# An antibody Fv against 6-carboxy-5,6,7,8-tetrahydropterin synthase

An arginine on a helix of the target, 6-carboxy-5,6,7,8-tetrahydropterin synthase, marked the site, offering both a positive charge and a long side chain to lie against.

The target sequence: MPVFEITKQATFDAAHHFPNEPEGSIYRRVHGHSFTVEATVRSEVLDVEHGWVADLGALDRALKAAAEVLDHGMLNEHPGLELPSLENLCLWFARTLKPEWPGLCRIQVARPTINERCVLSL

The starting Fv: VH: EVQLVQSGAEVKKPGSSVKVSCKASGYTFRSYRISWVRQAPGQGLEWMGEIYPALGNPYYAQKFQGRVTITADESTSTAYMELSSLRSEDTAVYYCARLDPGSFTAFAYWGQGTLVTVSS VL: NFMLTQPHSVSESPGKTVTISCTRSSGSKYSNSVQWYQQRPGSAPTTVIYRDNKRPSGVPDRFSGSIDSSSNSASLTISGLKTEDEADYYCQSLDISPMIDVFGGGTKLTVL

Predicted complex (target, then binder):
Amino acid sequence: MPVFEITKQATFDAAHHFPNEPEGSIYRRVHGHSFTVEATVRSEVLDVEHGWVADLGALDRALKAAAEVLDHGMLNEHPGLELPSLENLCLWFARTLKPEWPGLCRIQVARPTINERCVLSL
Amino acid sequence: EVQLVQSGAEVKKPGSSVKVSCKASGYTFRSYRISWVRQAPGQGLEWMGEIYPALGNPYYAQKFQGRVTITADESTSTAYMELSSLRSEDTAVYYCARLDPGSFTAFAYWGQGTLVTVSS
Amino acid sequence: NFMLTQPHSVSESPGKTVTISCTRSSGSKYSNSVQWYQQRPGSAPTTVIYRDNKRPSGVPDRFSGSIDSSSNSASLTISGLKTEDEADYYCQSLDISPMIDVFGGGTKLTVL
Repeated sequence: MPVFEITKQATFDAAHHFPNEPEGSIYRRVHGHSFTVEATVRSEVLDVEHGWVADLGALDRALKAAAEVLDHGMLNEHPGLELPSLENLCLWFARTLKPEWPGLCRIQVARPTINERCVLSL
Repeated sequence: EVQLVQSGAEVKKPGSSVKVSCKASGYTFRSYRISWVRQAPGQGLEWMGEIYPALGNPYYAQKFQGRVTITADESTSTAYMELSSLRSEDTAVYYCARLDPGSFTAFAYWGQGTLVTVSS
Repeated sequence: NFMLTQPHSVSESPGKTVTISCTRSSGSKYSNSVQWYQQRPGSAPTTVIYRDNKRPSGVPDRFSGSIDSSSNSASLTISGLKTEDEADYYCQSLDISPMIDVFGGGTKLTVL
């Protein structure tokens, strides 16, 4: 049987800083960014009733609810994001979504305006 | 300062249910996951499940699926763990624990523990 | 899903060094960080090592942690062993599939 993956994307805007940098470093200053997050669910088995991997609308709502927790905020004030790297953002989203989405196989977080991204494979 | 204060010890009969509370203070309750970990007498630590109060989505270890319910009440900053269909092997100290800032995996803050004794 | 295996018990004399192992049964050699907890009788666990080798404030520097990727294991090392170190020690790590916290079976340290 083929393996299918479905993906939804959400955006959020958040601020952060890197407090462990040398005093006077530009990285200690507060920065705001637009982020994109993608969540990918994989399955070898399609749902018999609907013929899909999973409900894309439900995945969209779950991803947007998770992104909204971080949106318009300071990332450093969130548990697990005190060091708000792209890697830690990926882990934050994965831990938030995986319980309800056992087929979750990938999280990508990007800062598209500066062409940076991180991909977490599960 | 972060504190997790649990409800008192309970003695239960087999087949009944127990609900343990964990009152949190000193931090923004909705922003931190709370896990439940138990320890039977003379045994090791066993992770039961967690909840993220901001989203209200509990997650359980497979062993406890169908018997455990974890909830959170933001208005009182209190998490609850309810275990049903109790058996003698459910006799244990039940802990709530919160993840450490800067790590998704370290439990820096623990409640004092709640002894649940299941006896006929 | 993986398990964390620890020796059931270890013993050593005061002033000596003890090492407690924690071996992952399966999964990636490049998994999530390992934490170590100390539990004295009648008390809740306390963190002595997090993120493989970091000590929380107040934990003596005679406590150290290390990772051996080739054997898929972690170690807690206690040097200058004191009678107050007699406790149960647990390793713990996150299993990212299915996204659960896993504890080792625990090691009883006896200081003789």

All structures and outcomes here came from prediction, and none was measured at the bench. Numbering runs sequentially along each chain; antibody residues carry VH or VL, and unlabelled residues are the target's.

At the start that arginine, Arg95, formed salt bridges with VH Glu50 and VL Asp101, while VH Arg33, VH Phe104 and VL Met99 lay against it. CDR-H2 covered the nearby helical surface, and CDR-H1 and CDR-H3 reached the loop bearing Pro79, Gly80 and Glu82.

Step 1. VH Ser31Lys was predicted to be beneficial. In CDR-H1, the serine had only grazed Pro79, whereas the longer lysine rested on that ring and hydrogen-bonded to the Glu77 backbone. Its reach probably explained the gain, though VH Leu55 also picked up Ala65. This design became the baseline.

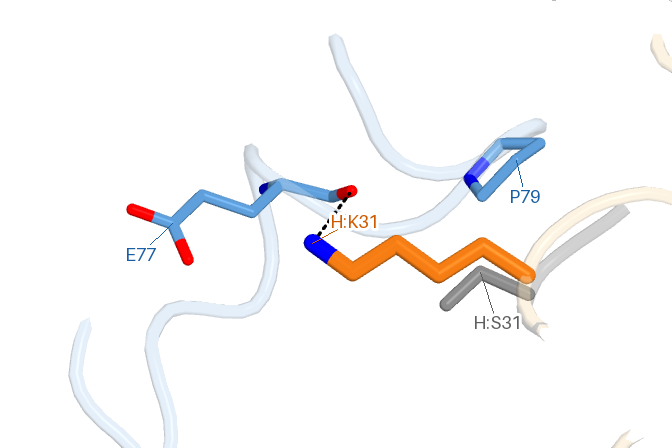
VH Ser31Lys beside Glu77 and Pro79, with the old side chain gray, the new one orange and the target's residues blue. Only one of the repeated predictions is pictured each time, with dashes for its possible hydrogen bonds; only those that persist from model to model count as bonds in the text.

Step 2. VH Pro58Leu + VL Arg51Tyr + VL Asp101Asn came out far behind in the prediction and was dropped. No reliable pose emerged. The first two positions had been peripheral, so losing the charge that paired VL Asp101 with Arg95 was a plausible, unproven cause.

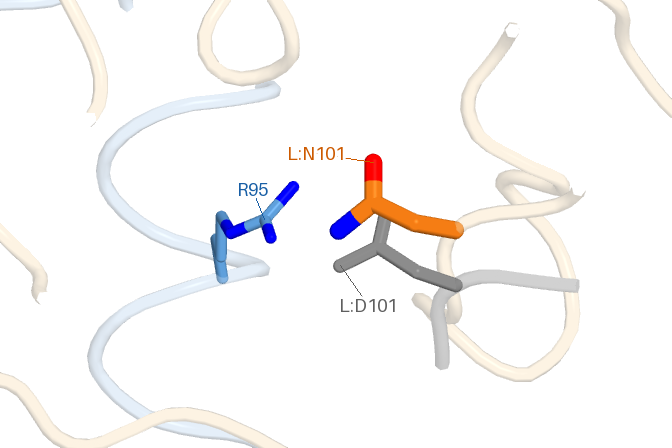
VL Asp101Asn beside Arg95.

Step 3. VH Pro101Leu + VH Gly102Pro + VL Met99Phe + VL Asp101Glu was superior by the score, and all four changes were kept. In CDR-L3, the phenylalanine preserved the contacts with Ala94, Arg95 and Lys98 and added Leu122, while the glutamate maintained the salt bridge. In CDR-H3, VH Pro102 leaned on Glu82 in place of the glycine's backbone hydrogen bond. VH Ser103 gained a hydrogen bond to Asn88, but VH Phe104 lost Leu91 and its backbone bond to Arg95. Broader nonpolar contact may have helped, though no single change could be credited.

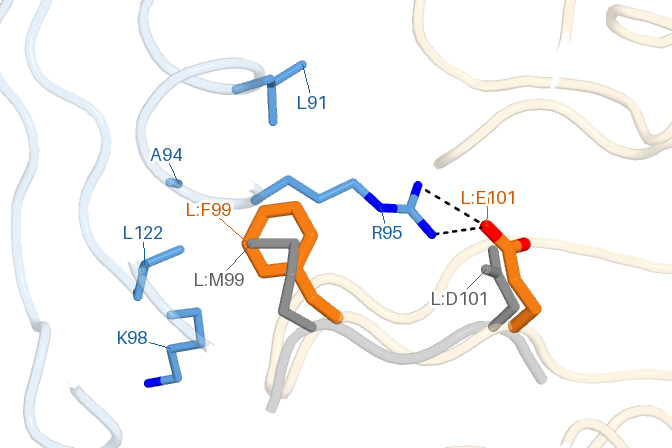
VL Met99Phe + VL Asp101Glu among Leu91, Ala94, Arg95, Lys98 and Leu122.

Step 4. VH Tyr32Lys + VH Leu99Tyr + VH Asp100Glu + VH Phe104Gly was predicted to be strongly deleterious, so the baseline stood. The Fv could not be placed with confidence. VH Tyr32 had covered Pro79, and VH Phe104 had lain against Gly80, Trp92 and Arg95; removing both rings probably cost too much packing surface.

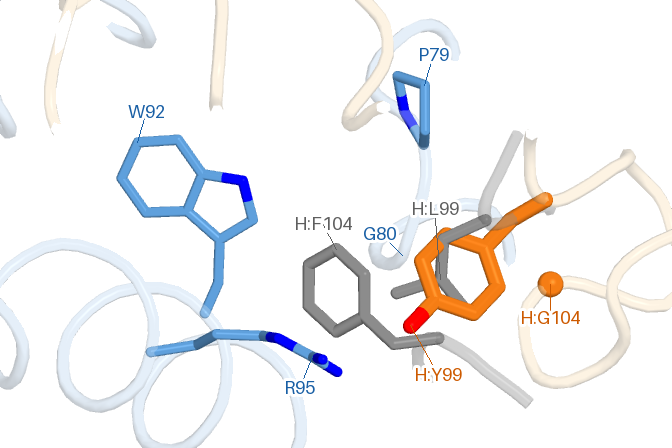
VH Phe104Gly + VH Leu99Tyr, superimposed on the earlier design's pose, with Pro79, Gly80, Trp92 and Arg95.

Step 5. With VL Pro98Thr, the design came out ahead in the prediction and became the baseline. Both side chains merely brushed Lys98, so the direct contact explained little. Elsewhere VL Leu94 settled against Arg95, and VH Ser103 lost its bond to Asn88. Removing the proline perhaps let CDR-L3 adjust.

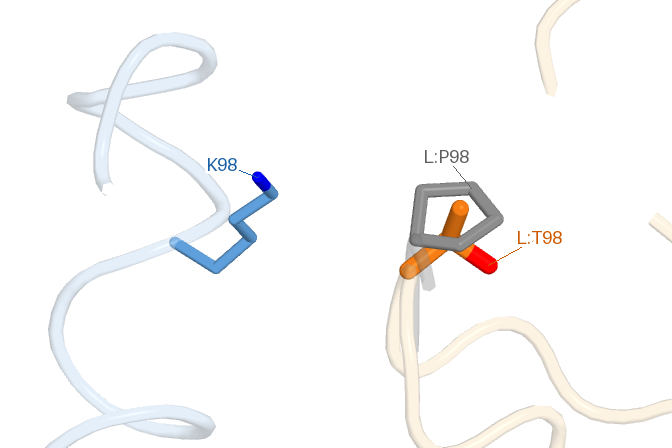
VL Pro98Thr near Lys98.

Step 6. VH Arg33Ala + VH Glu50Asp + VH Leu101Tyr was far inferior by the score and was discarded. The modelled complex was too uncertain to read. Alanine removed a side chain that had lain along Arg95 and hydrogen-bonded to Thr96, aspartate shortened a salt-bridge partner of Arg95, and tyrosine added bulk where there had been no stable contact. Any of these could have contributed.

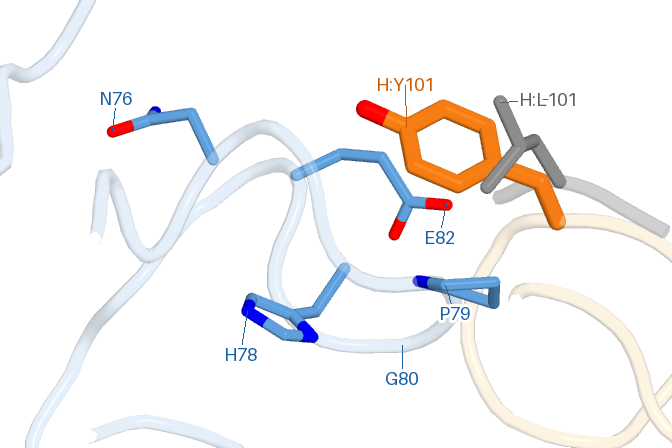
VH Leu101Tyr, superimposed on the earlier design's pose, with Asn76, His78, Pro79, Gly80 and Glu82.

Step 7. The prediction put VH Leu55Lys + VH Ser103Ala + VL Thr98Ser far behind, leaving the baseline in place. VH Leu55 had covered Ala65 and Val69, a nonpolar patch presumably ill suited to a charge, and the lysine lay on Thr96 instead. The backbone hydrogen bond from VH Ser103 to Glu82 disappeared, and VH Asp100 came close to that same acid, a likely repulsion. The light touch of VL Thr98 on Lys98 also went.

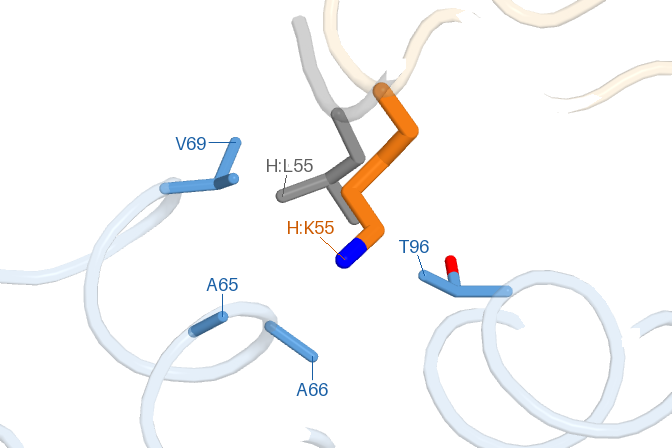
VH Leu55Lys with Ala65, Ala66, Val69 and Thr96.

Step 8. VH Asn57Thr + VH Ser103Pro + VL Ile100Leu was predicted to be beneficial and was carried forward whole. In CDR-H2, the threonine exchanged a hydrogen bond to the Thr96 backbone for contact with Glu100. The proline gave up the backbone bond to Glu82, and neither side chain at VL position 100 held a lasting contact. Proline may have stiffened CDR-H3, but the contacts did not clearly account for the gain.

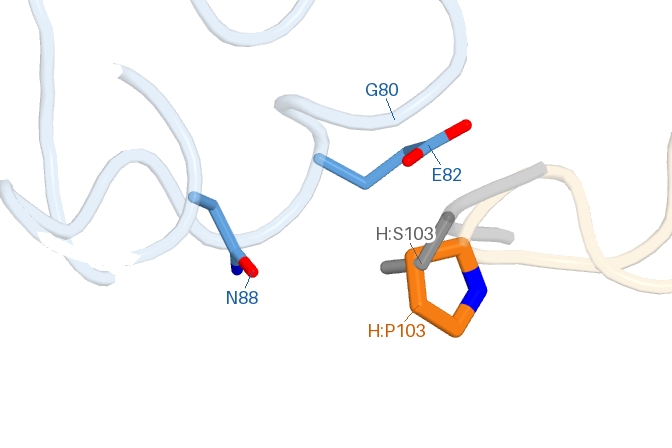
VH Ser103Pro near Gly80, Glu82 and Asn88.

Step 9. VH Thr105Ser was predicted to be neutral and was not adopted. Neither side chain engaged the target consistently from this CDR-H3 position. VH Phe104 slipped off Pro79 at no evident cost.

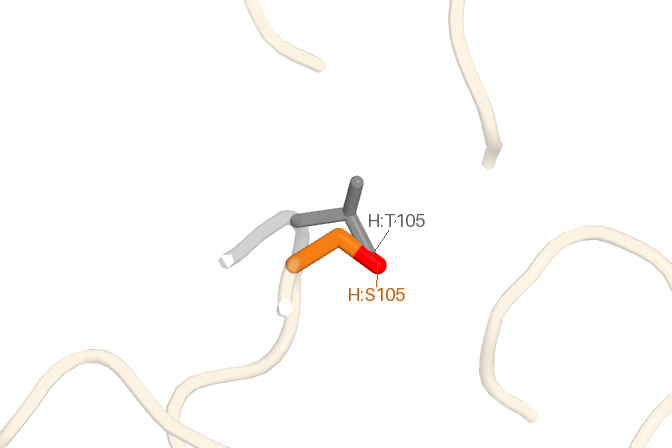
VH Thr105Ser, with no target residue near enough to draw.

Step 10. By the score, VH Tyr32Asp + VH Arg33Trp + VH Glu50Arg + VL Ser97Met was greatly inferior, and it was set aside. The charge reversal at VH position 50 replaced a salt bridge with a positive group beside Arg95, the most obvious suspect. The tryptophan touched Arg95 and Thr96 but lacked the old hydrogen bond, and VH Lys31 lost its bond to Glu77. The aspartate still met Pro79 and the methionine rested on Leu122, evidently without compensating.

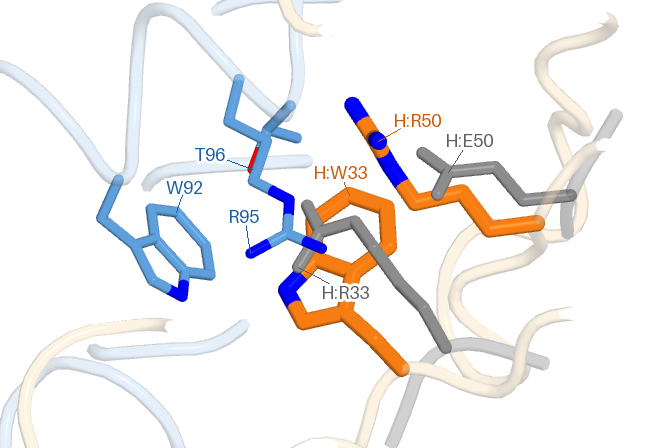
VH Arg33Trp + VH Glu50Arg facing Trp92, Arg95 and Thr96.

Step 11. VH Ala54Ser + VH Leu99Glu + VL Phe99Met came out behind in the prediction and was not kept. The glutamate made a new salt bridge to Arg95, yet the return to methionine forfeited Leu122, and the serine lost a faint contact with Val69. VH Tyr52 also left Thr96, and VH Phe104 left Pro79. Another acid at an already paired arginine apparently could not offset the lost packing.

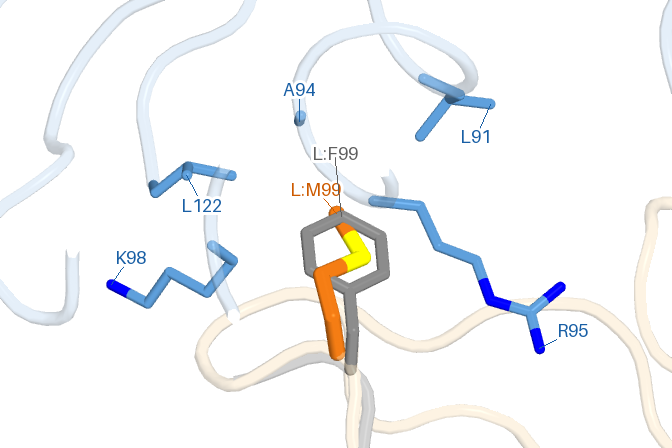
VL Phe99Met among Leu91, Ala94, Arg95, Lys98 and Leu122.

Step 12. VH Arg33Met + VH Leu55Phe + VH Tyr59Phe was predicted to be highly deleterious, and the baseline held. VH Phe55 spread over Ala66, Val69, Trp92 and Thr96, and VH Phe59 stayed on Pro99. Methionine removed a like charge beside Arg95, but also the hydrogen bond to Thr96. VH Lys31 lost its Glu77 bond and VH Tyr52 left Thr96, suggesting that extra nonpolar surface was a poor trade for these specific contacts.

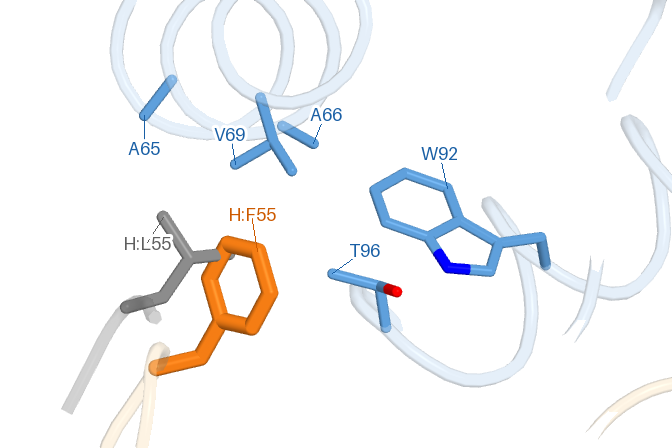
VH Leu55Phe with Ala65, Ala66, Val69, Trp92 and Thr96.

Step 13. VH Lys31Ser + VH Thr57Asn + VL Thr98Asp + VL Glu101Asp was inferior by the score and was rejected. The serine surrendered the Glu77 bond and most of the Pro79 contact, which step 1 suggested were useful. The asparagine regained the Thr96 backbone in place of Glu100, VL Asp98 only skimmed Lys98, and VL Asp101 still paired with Arg95. Their separate effects remained unresolved.

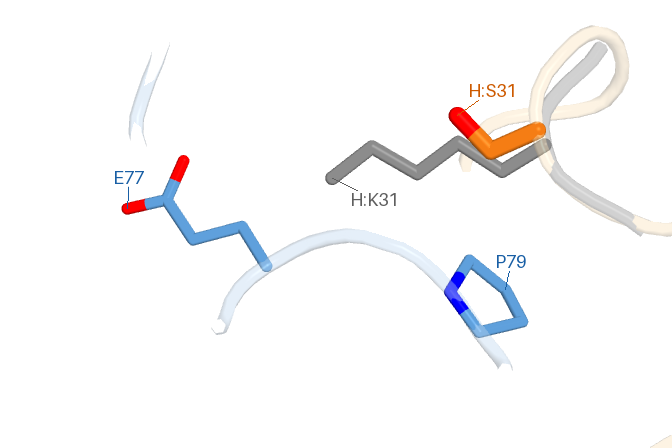
VH Lys31Ser beside Glu77 and Pro79.

Step 14. VL Asn32Ser came out about level in the prediction, so the asparagine stayed. This CDR-L1 position had no persistent contact with the target before or after, consistent with its indifference to the change.

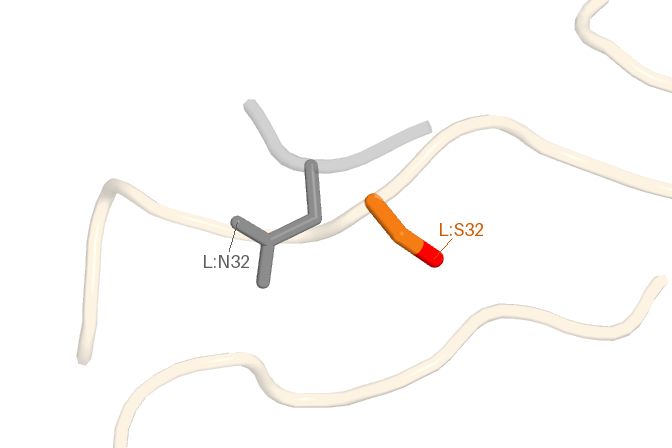
VL Asn32Ser, with no target residue within drawing range.

The best design was the baseline reached in step 8, which came out far ahead of the start and had a confidently predicted interface. It carried VH Ser31Lys + VH Asn57Thr + VH Pro101Leu + VH Gly102Pro + VH Ser103Pro, together with VL Pro98Thr + VL Met99Phe + VL Ile100Leu + VL Asp101Glu.

Its sequence: VH: EVQLVQSGAEVKKPGSSVKVSCKASGYTFRKYRISWVRQAPGQGLEWMGEIYPALGTPYYAQKFQGRVTITADESTSTAYMELSSLRSEDTAVYYCARLDLPPFTAFAYWGQGTLVTVSS VL: NFMLTQPHSVSESPGKTVTISCTRSSGSKYSNSVQWYQQRPGSAPTTVIYRDNKRPSGVPDRFSGSIDSSSNSASLTISGLKTEDEADYYCQSLDISTFLEVFGGGTKLTVL

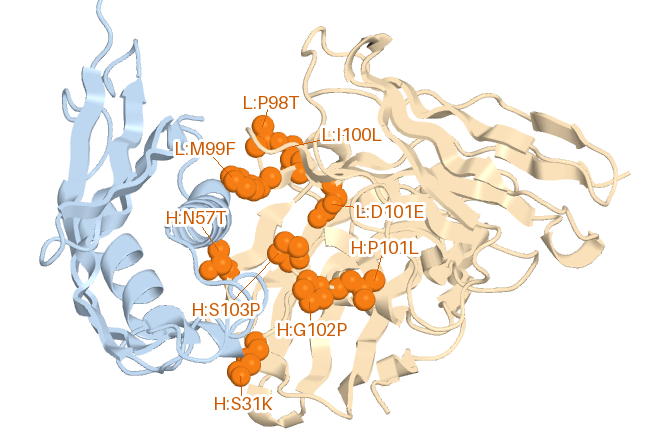
The whole final complex, with the target pale blue, the Fv pale orange and side chains that differ from the start as orange spheres.

So what did this target want? The predictions favored holding Arg95 between two acids, VH Glu50 and VL Glu101, with nonpolar support from VL Leu94 and an aromatic VL Phe99 reaching Leu122. They favored designs that kept VH Arg33 bonded to Thr96, despite its charge. At the Pro79 loop they preferred a long hydrogen-bond donor, VH Lys31, alongside the rings of VH Tyr32 and VH Phe104. The favored designs covered the helical surface with VH Tyr52, VH Tyr59 and an aliphatic VH Leu55, and threonine was preferred to proline at VL position 98.

The predictions disfavored neutralizing or reversing the acids around Arg95, replacing VH Arg33, stripping the aromatic rings, and putting charge or extra bulk at VH position 55. Those warnings all came from combined changes, so each remained an inference about the individual position.